A glutamate near the C-terminal end of our target, an amidinotransferase, receives unusual attention: two arginines and a tyrosine of the binder converge on it, while a binder strand hydrogen-bonds to its backbone. The binder is an 83-residue miniprotein with two helices and four strands.

Target sequence: MCRPTHFDVTYSINPWMDPSTPTSTEVGLAQWKRLHDMFVDLGHDVRLIEPVPGLPDMVFAANGAIVVDGKVLVARFRHPQRVDEAAAYLDWFGRGDWSEVRQAEYVNEGEGDFLCVGGEILAGSGFRSDLRAHDEVREFFGRSVVSLTLVDPRFYHLDTALAVLGEREIMYYPAAFSQGSQEILAERFPDAILADEADAAVFGLNALSDGRNVILPRKAVGLATQLDERGYIPLGSDLTELLKAGGSVKCCTLELRGEGSSRPWPNPAPRPAESSPGGLDTREVGRHQSHTRHPGT

Starting binder: SDEEERVREFVRELKRMLKGGADFDQVRRFLRRNLNPLIFEYELLKVGNLLGVFVEFDNGSVVEITYRRDRRELYYFYFDLRR

Folding the sequences together gives this model.
């Protein structure tokens, strides 16, 4: 992970970014710290890369590299604003004990577009990663790559539209993908959890699973319910300040898969069926008769 | 202050009710009887097994709590006490 010490929205390279909208580095730091502490409390070994002055998007560590079987393919960013982040990741991985560290030759935005499931890699294209990067990833890691086309500019990285939950289980938002990619996903993952627009629009698919716990944006309550029903433990997070830059839970992480790290994911244990059918969504708002909040005391 | 202590007592009771598996109607009744003396606004949401409560107090304090009601397990908690 990387601390959002230099986080600010000073440019627009995705539809979420508006430099005229106020952002708070202090609020972003507090939200990120709570997420970091959630990972530590779940027993994860959380490693840190130092933030770099002038690189506000360094907090989105998912884009820094792809790390599989102790091999590291460092990103080649599409936009000039993020290009210098690759040098920080090359230096950080170059100090580590990795079997191979190389920068991608083709435009490749890291784990944000490349997700590991069942010994293969799902790869996104259409906005950030070049389709030629899919062939490069296949050759470098010696793994099967399934190419998927993103079509909604809100979901410009694969990890904003799809999350890996277990060895052979995913959740995704079908409307983020081309018709051909929707058919590929439906054929390969017929039992996948499907997000609606409401859950997708809050980046509910920008989630991290350890095969039992699933950390996701707290407002993705429909996905949280479906995860619970499947026997996962959904845990809500608030990254709404970082979402002003188009990133959330998964975007803040980079999974470090060491040599021989391809062991099967645990499947969630079956849960007792819930007996709470009808009236799924019930909402009530109550308000004080005064239409103005008391200004203090 | 007295209002801060009442906010803390309210949040403790709300957490206890939710952890105890209180349903939508039980939480609704608790929220409604506090609306005019302490609460400025609340939102109560049930989605499947999730029961979520948002409260803004008259002093500007905010709490958000969501439980997996059938499991009696925390999904999300945030509390900002204004002084």
């Amino acid at each position: 992970m990387c601390r959002p010490t230099h986080f600010d929205v000073t440019y627009s390279i995705n539809p979420w970014m508006d430099p005229s909208t106020p952002t708070s580095t202090e609020v972003g730091l507090a939200q990120w710290k709570r997420l970091h502490d959630m990972f530590v409390d779940l027993g994860h070994d959380v490693r840190l890369i130092e933030p770099v002055p002038g690189l506000p998007d360094m907090v989105f560590a998912a884009n820094g590299a792809i790390v599989v079987d102790g091999k590291v393919l460092v990103a080649r960013f599409r936009h000039p604003q993020r290009v210098d982040e690759a040098a920080a990741y090359l230096d950080w991985f170059g100090r580590g004990d990795w079997s191979e560290v190389r920068q991608a030759e083709y435009v490749n935005e890291g784990e944000g577009d490349f997700l590991c499931v069942g010994g293969e890699i799902l790869a996104g294209s259409g906005f950030r990663s070049d389709l030629r990067a899919h062939d490069e990833v296949r050759e470098f890691f010696g793994r099967s790559v399934v190419s998927l086309t993103l079509v909604d500019p809100r979901f410009y990285h694969l990890d904003t539209a799809l999350a890996v939950l277990g060895e052979r289980e995913i959740m995704y938002y079908p409307a983020a993908f081309s018709q051909g990619s929707q058919e590929i996903l439906a054929e390969r993952f017929p039992d996948a959890i499907l997000a609606d627009e409401a859950d997708a629009a809050v980046f509910g698919l920008n989630a991290l699973s350890d095969g039992r716990n699933v950390i996701l944006p707290r407002k993705a309550v429909g996905l949280a319910t479906q995860l619970d029903e499947r026997g996962y433990i959904p845990l809500g997070s608030d990254l709404t300040e970082l979402l002003k830059a188009g990133g959330s839970v998964k975007c803040c992480t980079l999974e470090l898969r060491g040599e021989g790290s391809s062991r099967p994911w645990p499947n969630p244990a079956p849960r007792p069926a819930e007996s709470s059918p009808g009236g799924l969504d019930t909402r009530e708002v109550g308000r004080h008769q005064s239409h103005t909040r008391h200004p203090g005391t | 202050s007295d209002e801060e202590e009442r906010v803390r007592e309210f949040v403790r009771e709300l957490k206890r009710m939710l952890k105890g598996g209180a349903d939508f109607d039980q939480v609704r009744r608790f929220l409604r009887r506090n609306l005019n003396p302490l609460i400025f606004e609340y939102e109560l949401l049930k989605v499947g097994n999730l029961l979520g409560v948002f409260v803004e107090f008259d002093n500007g304090s905010v709490v958000e709590i969501t439980y997996r009601r059938d499991r009696r397990e925390l999904y999300y908690f945030y509390f900002d006490l204004r002084r």

Every structure and outcome here comes from computer prediction, with nothing measured at the bench. That glutamate is target E284, part of a stretch from T282 to H288 that runs alongside the binder's first strand. Each round mutates the parent sequence, meaning the best design so far, and is judged against it.

Round 1. What is the predicted verdict on F24->W, D58->S and R71->N?

Result: Unfavorable, with weaker modelled binding. On binder helix 2, F24 rests against target T282, and the larger tryptophan also reaches R283 and E284. In the binder's loops, S58 gives up faint contacts with target H288 and H294, and N71 removes a positive charge near target R271. More packing and less repulsion sound helpful, so the contacts do not readily explain the loss.

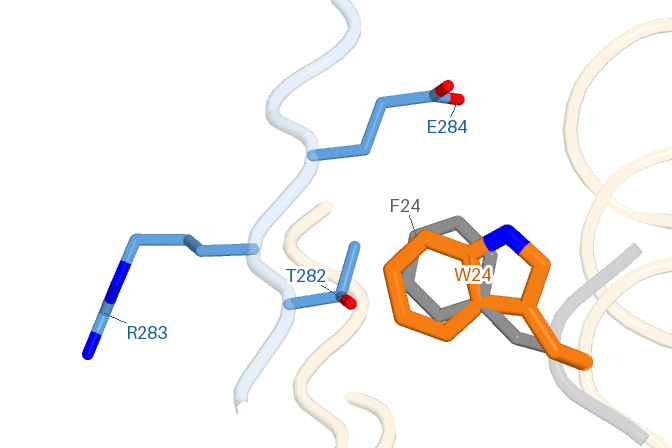
F24->W beside target T282, R283 and E284, with the old side chain gray, the new one orange and target residues blue. The close-ups each come from a single predicted structure, whose polar contacts are dashed; the description keeps to bonds found in a majority of the models.

Round 2. Compared with the parent sequence, do L45->I and E64->N improve predicted binding?

Result: No, it declines sharply. In the parent, L45 on strand 1 lies against target R283, and E64 on strand 3 forms a salt bridge with target R218. The variant cannot be placed reliably on the target. Losing that charge pair is a plausible cause, though the two mutations are not separated here.

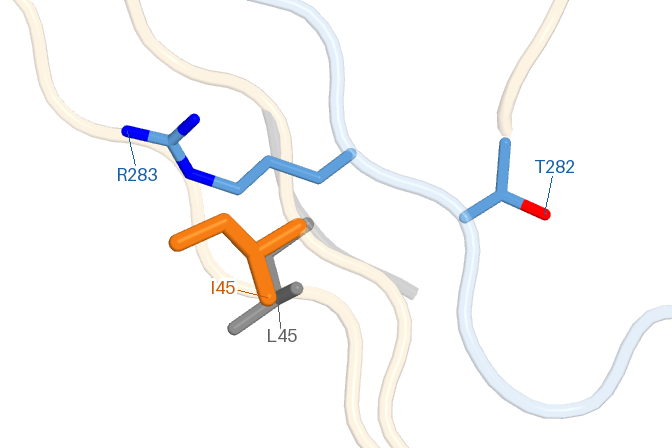
L45->I, overlaid on the parent's pose, near target T282 and R283.

Round 3. How is modelled binding affected by F40->W and Y42->H?

Result: Negatively, and by a lot. Both parent residues belong to strand 1: F40 pairs its backbone with target H288, while Y42 pairs with target G286 and hydrogen-bonds to E284. No dependable arrangement emerges for the variant. A bulkier ring at 40 or a shorter, more polar one at 42 may upset the pairing.

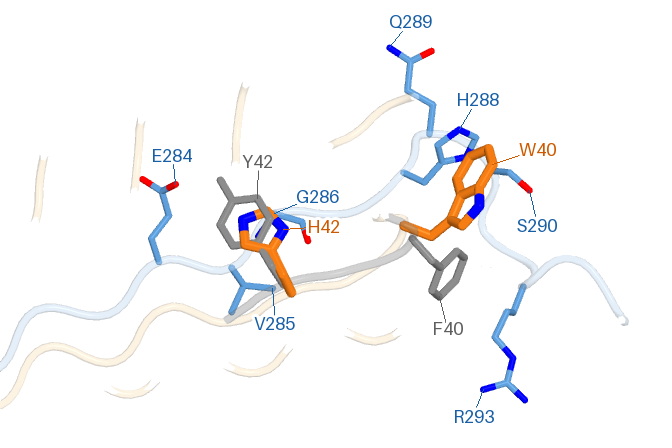
F40->W and Y42->H, overlaid on the parent's pose, with target E284, G286, H288 and R293.

Round 4. Do L35->I and K46->R make the binder stickier in the prediction?

Result: No, it is predicted to be about equally sticky. On helix 2, I35 keeps leucine's contacts with target R287 and H288 and adds G286. On strand 1, R46 retains the backbone pairing with target T282 and adds hydrogen bonds to T282 and the backbone of L280. The extra contacts bring no clear gain, and the starting design remains the parent.

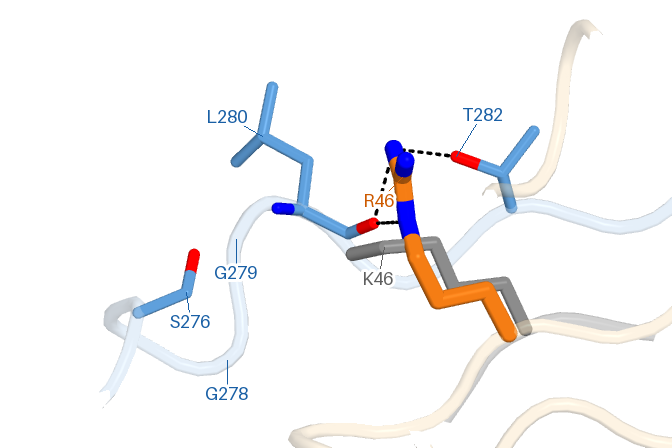
K46->R beside target S276, G278, G279, L280 and T282.

Round 5. What is the computed verdict on V47->I and I65->V?

Result: Favorable, with stronger predicted binding. On strand 1, V47 touches target V221 and D281, whereas the larger isoleucine settles against A224 and T225 on a target helix. Binder position 65, on strand 3, makes no lasting contact in either form.

The whole binder shifts: its E43 gains a salt bridge with target R218, while its N49 loses a hydrogen bond to target D228 and its E56 a salt bridge with target R293. The new seating may be the benefit, but either mutation could cause it. Both enter the parent sequence.

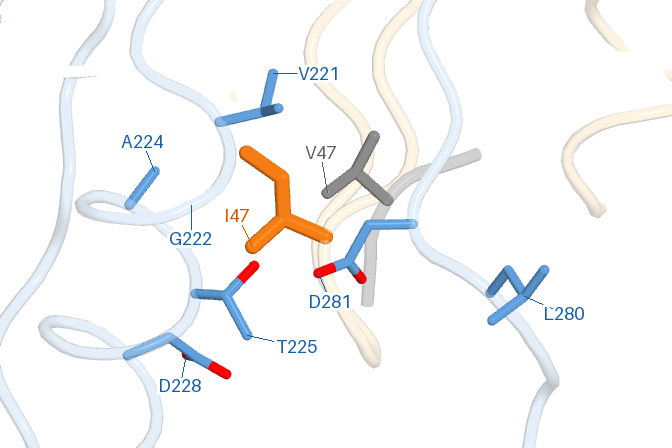
V47->I among target V221, A224, T225 and D281.

Round 6. Against this new parent, does the version with F40->L and L50->K show improved predicted binding?

Result: No, it falls steeply. F40 in the parent leans on target R287, and L50 on strand 2 lies against target D228 and P234. Lysine might seem a good partner for the aspartate, yet the variant finds no convincing position. Perhaps the proline needs a nonpolar neighbor, or leucine fits poorly at 40.

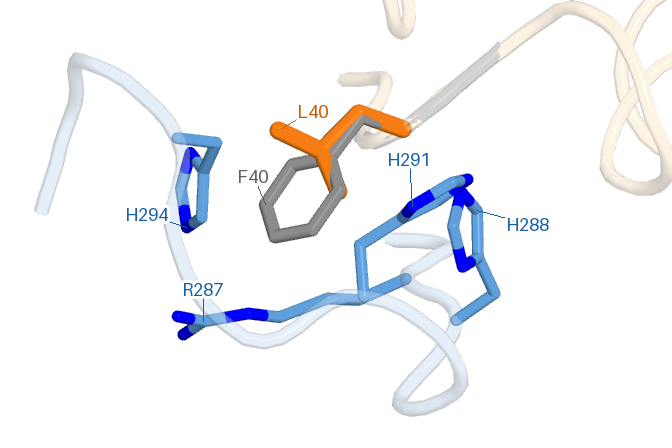
F40->L, overlaid on the parent's pose, with target R287, H288, H291 and H294.

Round 7. How does computed binding respond to N49->M and R68->H?

Result: Very negatively. The binder's loop residue N49 only grazes target S276 and P277, but R68 on strand 3 forms a salt bridge with target D228 and touches P272. The variant's placement is uncertain. Histidine is shorter and mostly uncharged, so a lost bridge is a reasonable suspicion.

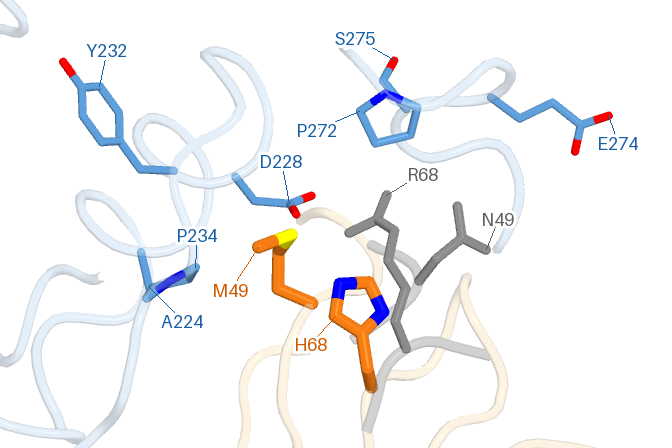
R68->H and N49->M, overlaid on the parent's pose, near target D228, P234, P272 and S275.

Round 8. Do F54->V and Y76->A make the modelled binder stickier?

Result: No, it is predicted to be far less sticky. F54 on strand 2 covers target R218 and G236. Y76 on strand 4 nestles against target M38, D41 and L235 and hydrogen-bonds to that aspartate. With both rings gone, no reliable complex appears, probably because the small replacements cannot span these surfaces.

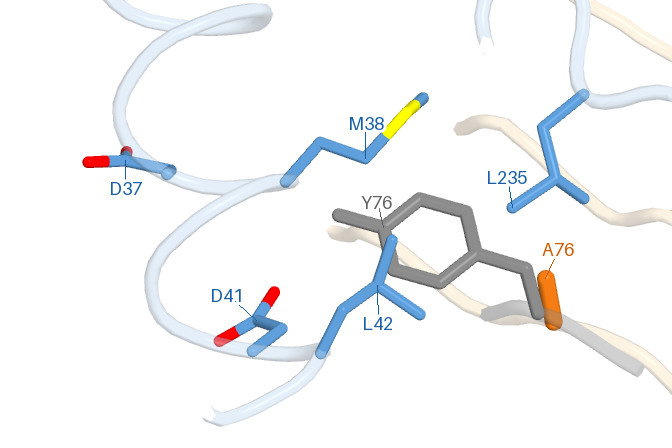
Y76->A, overlaid on the parent's pose, facing target M38, D41, L42 and L235.

Round 9. What verdict does the prediction give F40->M and L44->M?

Result: Indifferent, with no real change in expected binding. These strand 1 positions keep their backbone hydrogen bonds to target H288 and E284, respectively. M40 trades phenylalanine's contact with target R287 for H291 and R293, and binder E41 and E56 gain salt bridges with target R293. A ring at 40 is apparently dispensable here, but the parent sequence stays as it is.

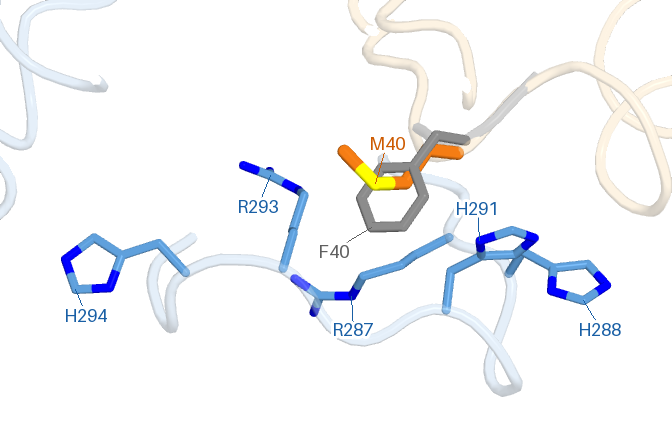
F40->M with target R287, H288, H291 and R293.

Round 10. Relative to the parent sequence, is predicted binding improved by F40->Y and K46->Q?

Result: No, it is much weaker. F40 and K46 hold the two ends of the paired strand, at target H288 and T282. One mutation adds a hydroxyl and the other removes a positive charge. Without a trustworthy structure for the variant, we cannot say which matters.

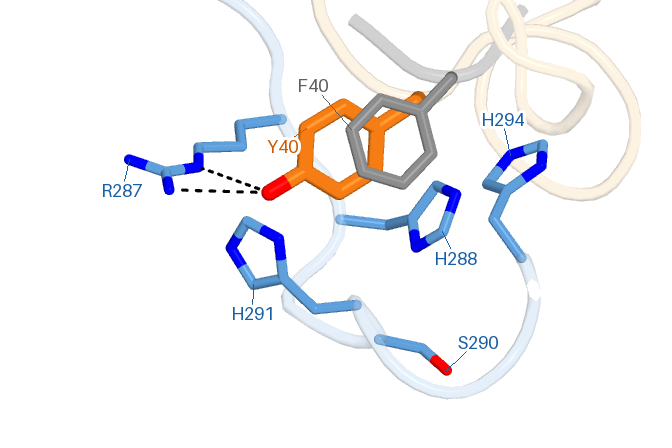
F40->Y near target R287, H288, S290 and H291.

Round 11. How is expected binding affected by Y42->V and R68->Y?

Result: Negatively, by a wide margin. Valine cannot reproduce the side-chain hydrogen bond from binder Y42 to target E284, and tyrosine cannot replace the salt bridge from binder R68 to target D228. The variant has no well-defined docking, and either loss could be responsible.

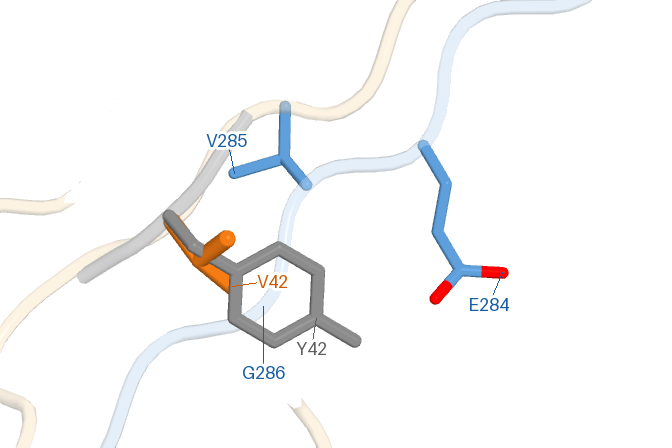
Y42->V, overlaid on the parent's pose, beside target E284, V285 and G286.

Round 12. Are E3->Y and K46->R predicted to make the binder stickier?

Result: Yes, the modelled binder is stickier. Position 3 on helix 1 has no persistent target contact before or after. R46 keeps lysine's backbone pairing with target T282 and adds another hydrogen bond to it, which suits arginine's wealth of donors. Binder E41 also picks up target V285.

Recall, though, that K46->R brings no net gain in round 4. The difference could lie in the shifted seating or in the accompanying mutations. Y3 and R46 both join the parent sequence.

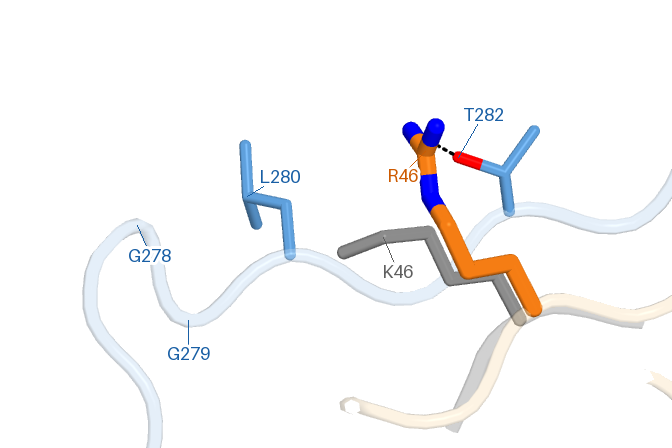
K46->R next to target G278, G279, L280 and T282.

Round 13. What is the modelled verdict on R32->Q and E41->A?

Result: Unfavorable, with far weaker predicted binding. On helix 2, Q32 reduces a salt bridge with target E284 to a neutral hydrogen bond. On strand 1, A41 still touches target R287 but loses the salt bridge to it and the contact with V285. The binder moves, and its E43 parts from target R218. These charge pairs seem to help hold it in place.

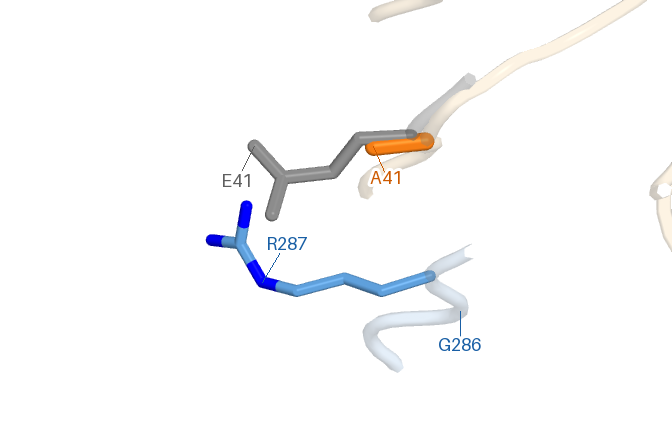
E41->A, with the parent overlaid on the variant's pose, beside target G286 and R287.

Round 14. Set beside the parent, does the version with R28->K, D58->S and Y78->Q have better computed binding?

Result: No, it declines. On helix 2, K28 forms its salt bridge with target D281 instead of E284, while loop position 58 stays at the fringe of the interface. On strand 4, Q78 loses tyrosine's hydrogen bonds to target K33 and D37 and bonds to the backbone of target R34. Binder R46 also loses its extra bond to target T282. The new partners may be poor substitutes, although D58->S, also present in round 1, cannot be cleared.

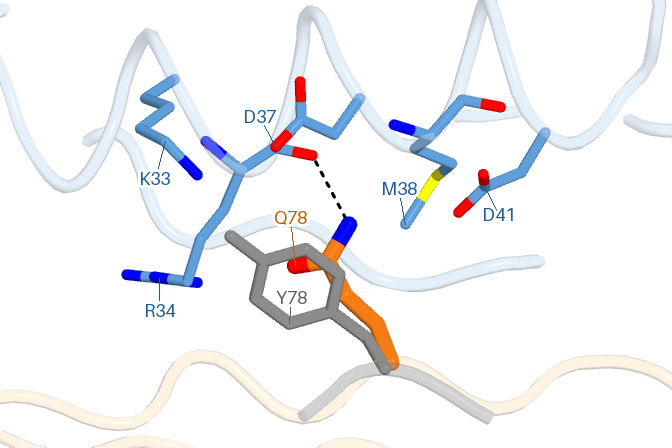
Y78->Q facing target K33, R34 and D37.

Round 15. How do R6->L, E41->Y and I47->R affect predicted binding?

Result: Negatively, and severely. Position 6 on helix 1 has no stable contact either way. Y41 still lies against target V285 and R287, but without the salt bridge. R47 gives up isoleucine's packing against target A224 and T225 and bridges to D196 and D281. The binder shifts, again breaking the link from its E43 to target R218. New salt bridges apparently need not repay the loss of existing ones.

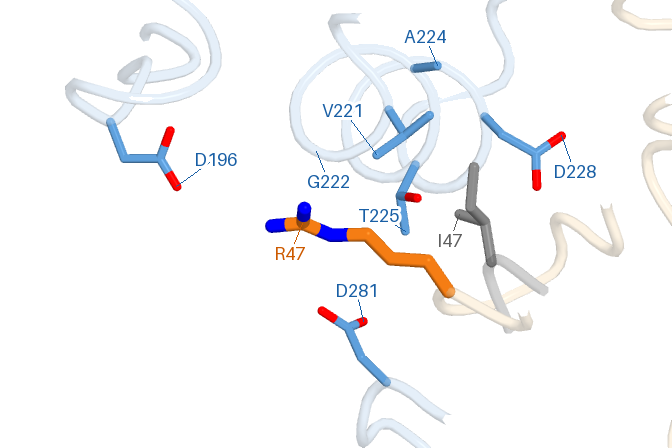
I47->R among target D196, V221, A224, T225 and D281.

Round 16. Do L35->I, L45->I and G52->M give a stickier binder in the prediction?

Result: Yes, it is expected to be stickier. On helix 2, I35 touches target H288 where leucine touches R287. On strand 1, I45 keeps target R283 and adds R218. On strand 2, methionine reaches target P234 from a position where glycine makes no regular contact, plausibly filling a nonpolar gap.

No single mutation can claim the gain, and all three are kept. The presence of L45->I here points toward E64->N as the trouble in round 2, although the parent differs.

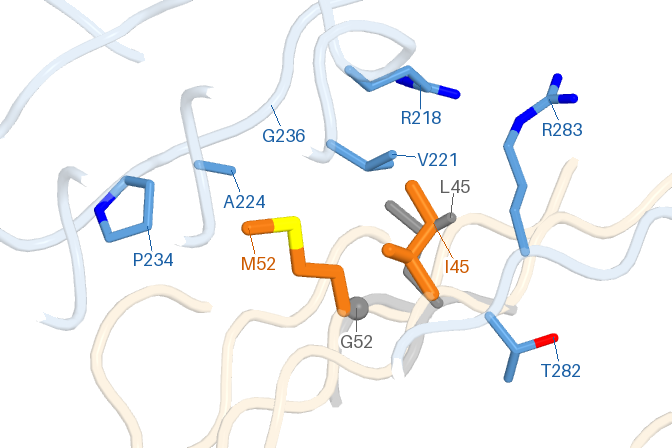
L45->I and G52->M with target R218, P234 and R283.

The best design overall comes from round 16. It carries E3->Y, L35->I, L45->I, K46->R, V47->I, G52->M and I65->V, and is predicted to bind far better than the start, through a confidently modelled interface.

Final binder: SDYEERVREFVRELKRMLKGGADFDQVRRFLRRNINPLIFEYELIRIGNLLMVFVEFDNGSVVEVTYRRDRRELYYFYFDLRR

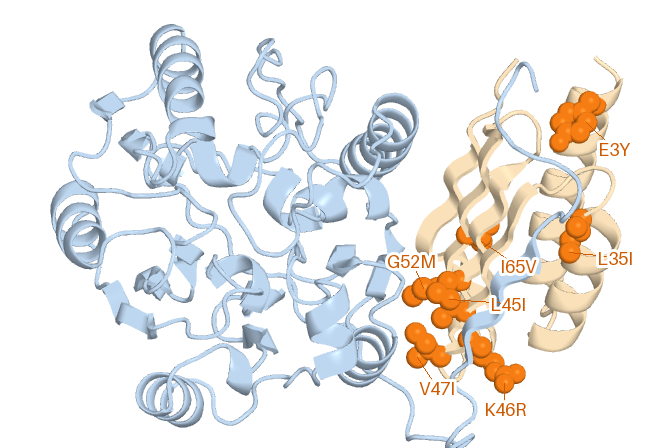
The whole final complex, with the target pale blue, the binder pale orange and side chains that differ from the start as orange spheres.

So what does this target want? The predictions favor a binder strand whose positions 40, 42, 44 and 46 pair with the backbone of target H288, G286, E284 and T282. Along it they favor phenylalanine or methionine at 40, tyrosine at 42 and, tentatively, arginine at 46. Around it they favor complementary charges: binder R28 and R32 by target E284, binder E41 at target R287, binder E43 and E64 at target R218, and binder R68 at target D228.

They also favor nonpolar side chains at binder 45, 47, 50 and 52, facing target R218, A224, T225 and P234. Aromatic rings complete the surface, with binder F54 over target R218 and G236, and binder Y76 and Y78 along the target helix bearing K33, D37 and D41.

The changes to avoid, on these predictions, are neutralizing the charge pairs, shrinking the rings at 42, 54, 76 and 78, and putting positive charge at 47 or 50. Tryptophan, tyrosine and leucine at 40 are also suspect. Since every round combines mutations, each preference remains an inference about what the individual residue contributes.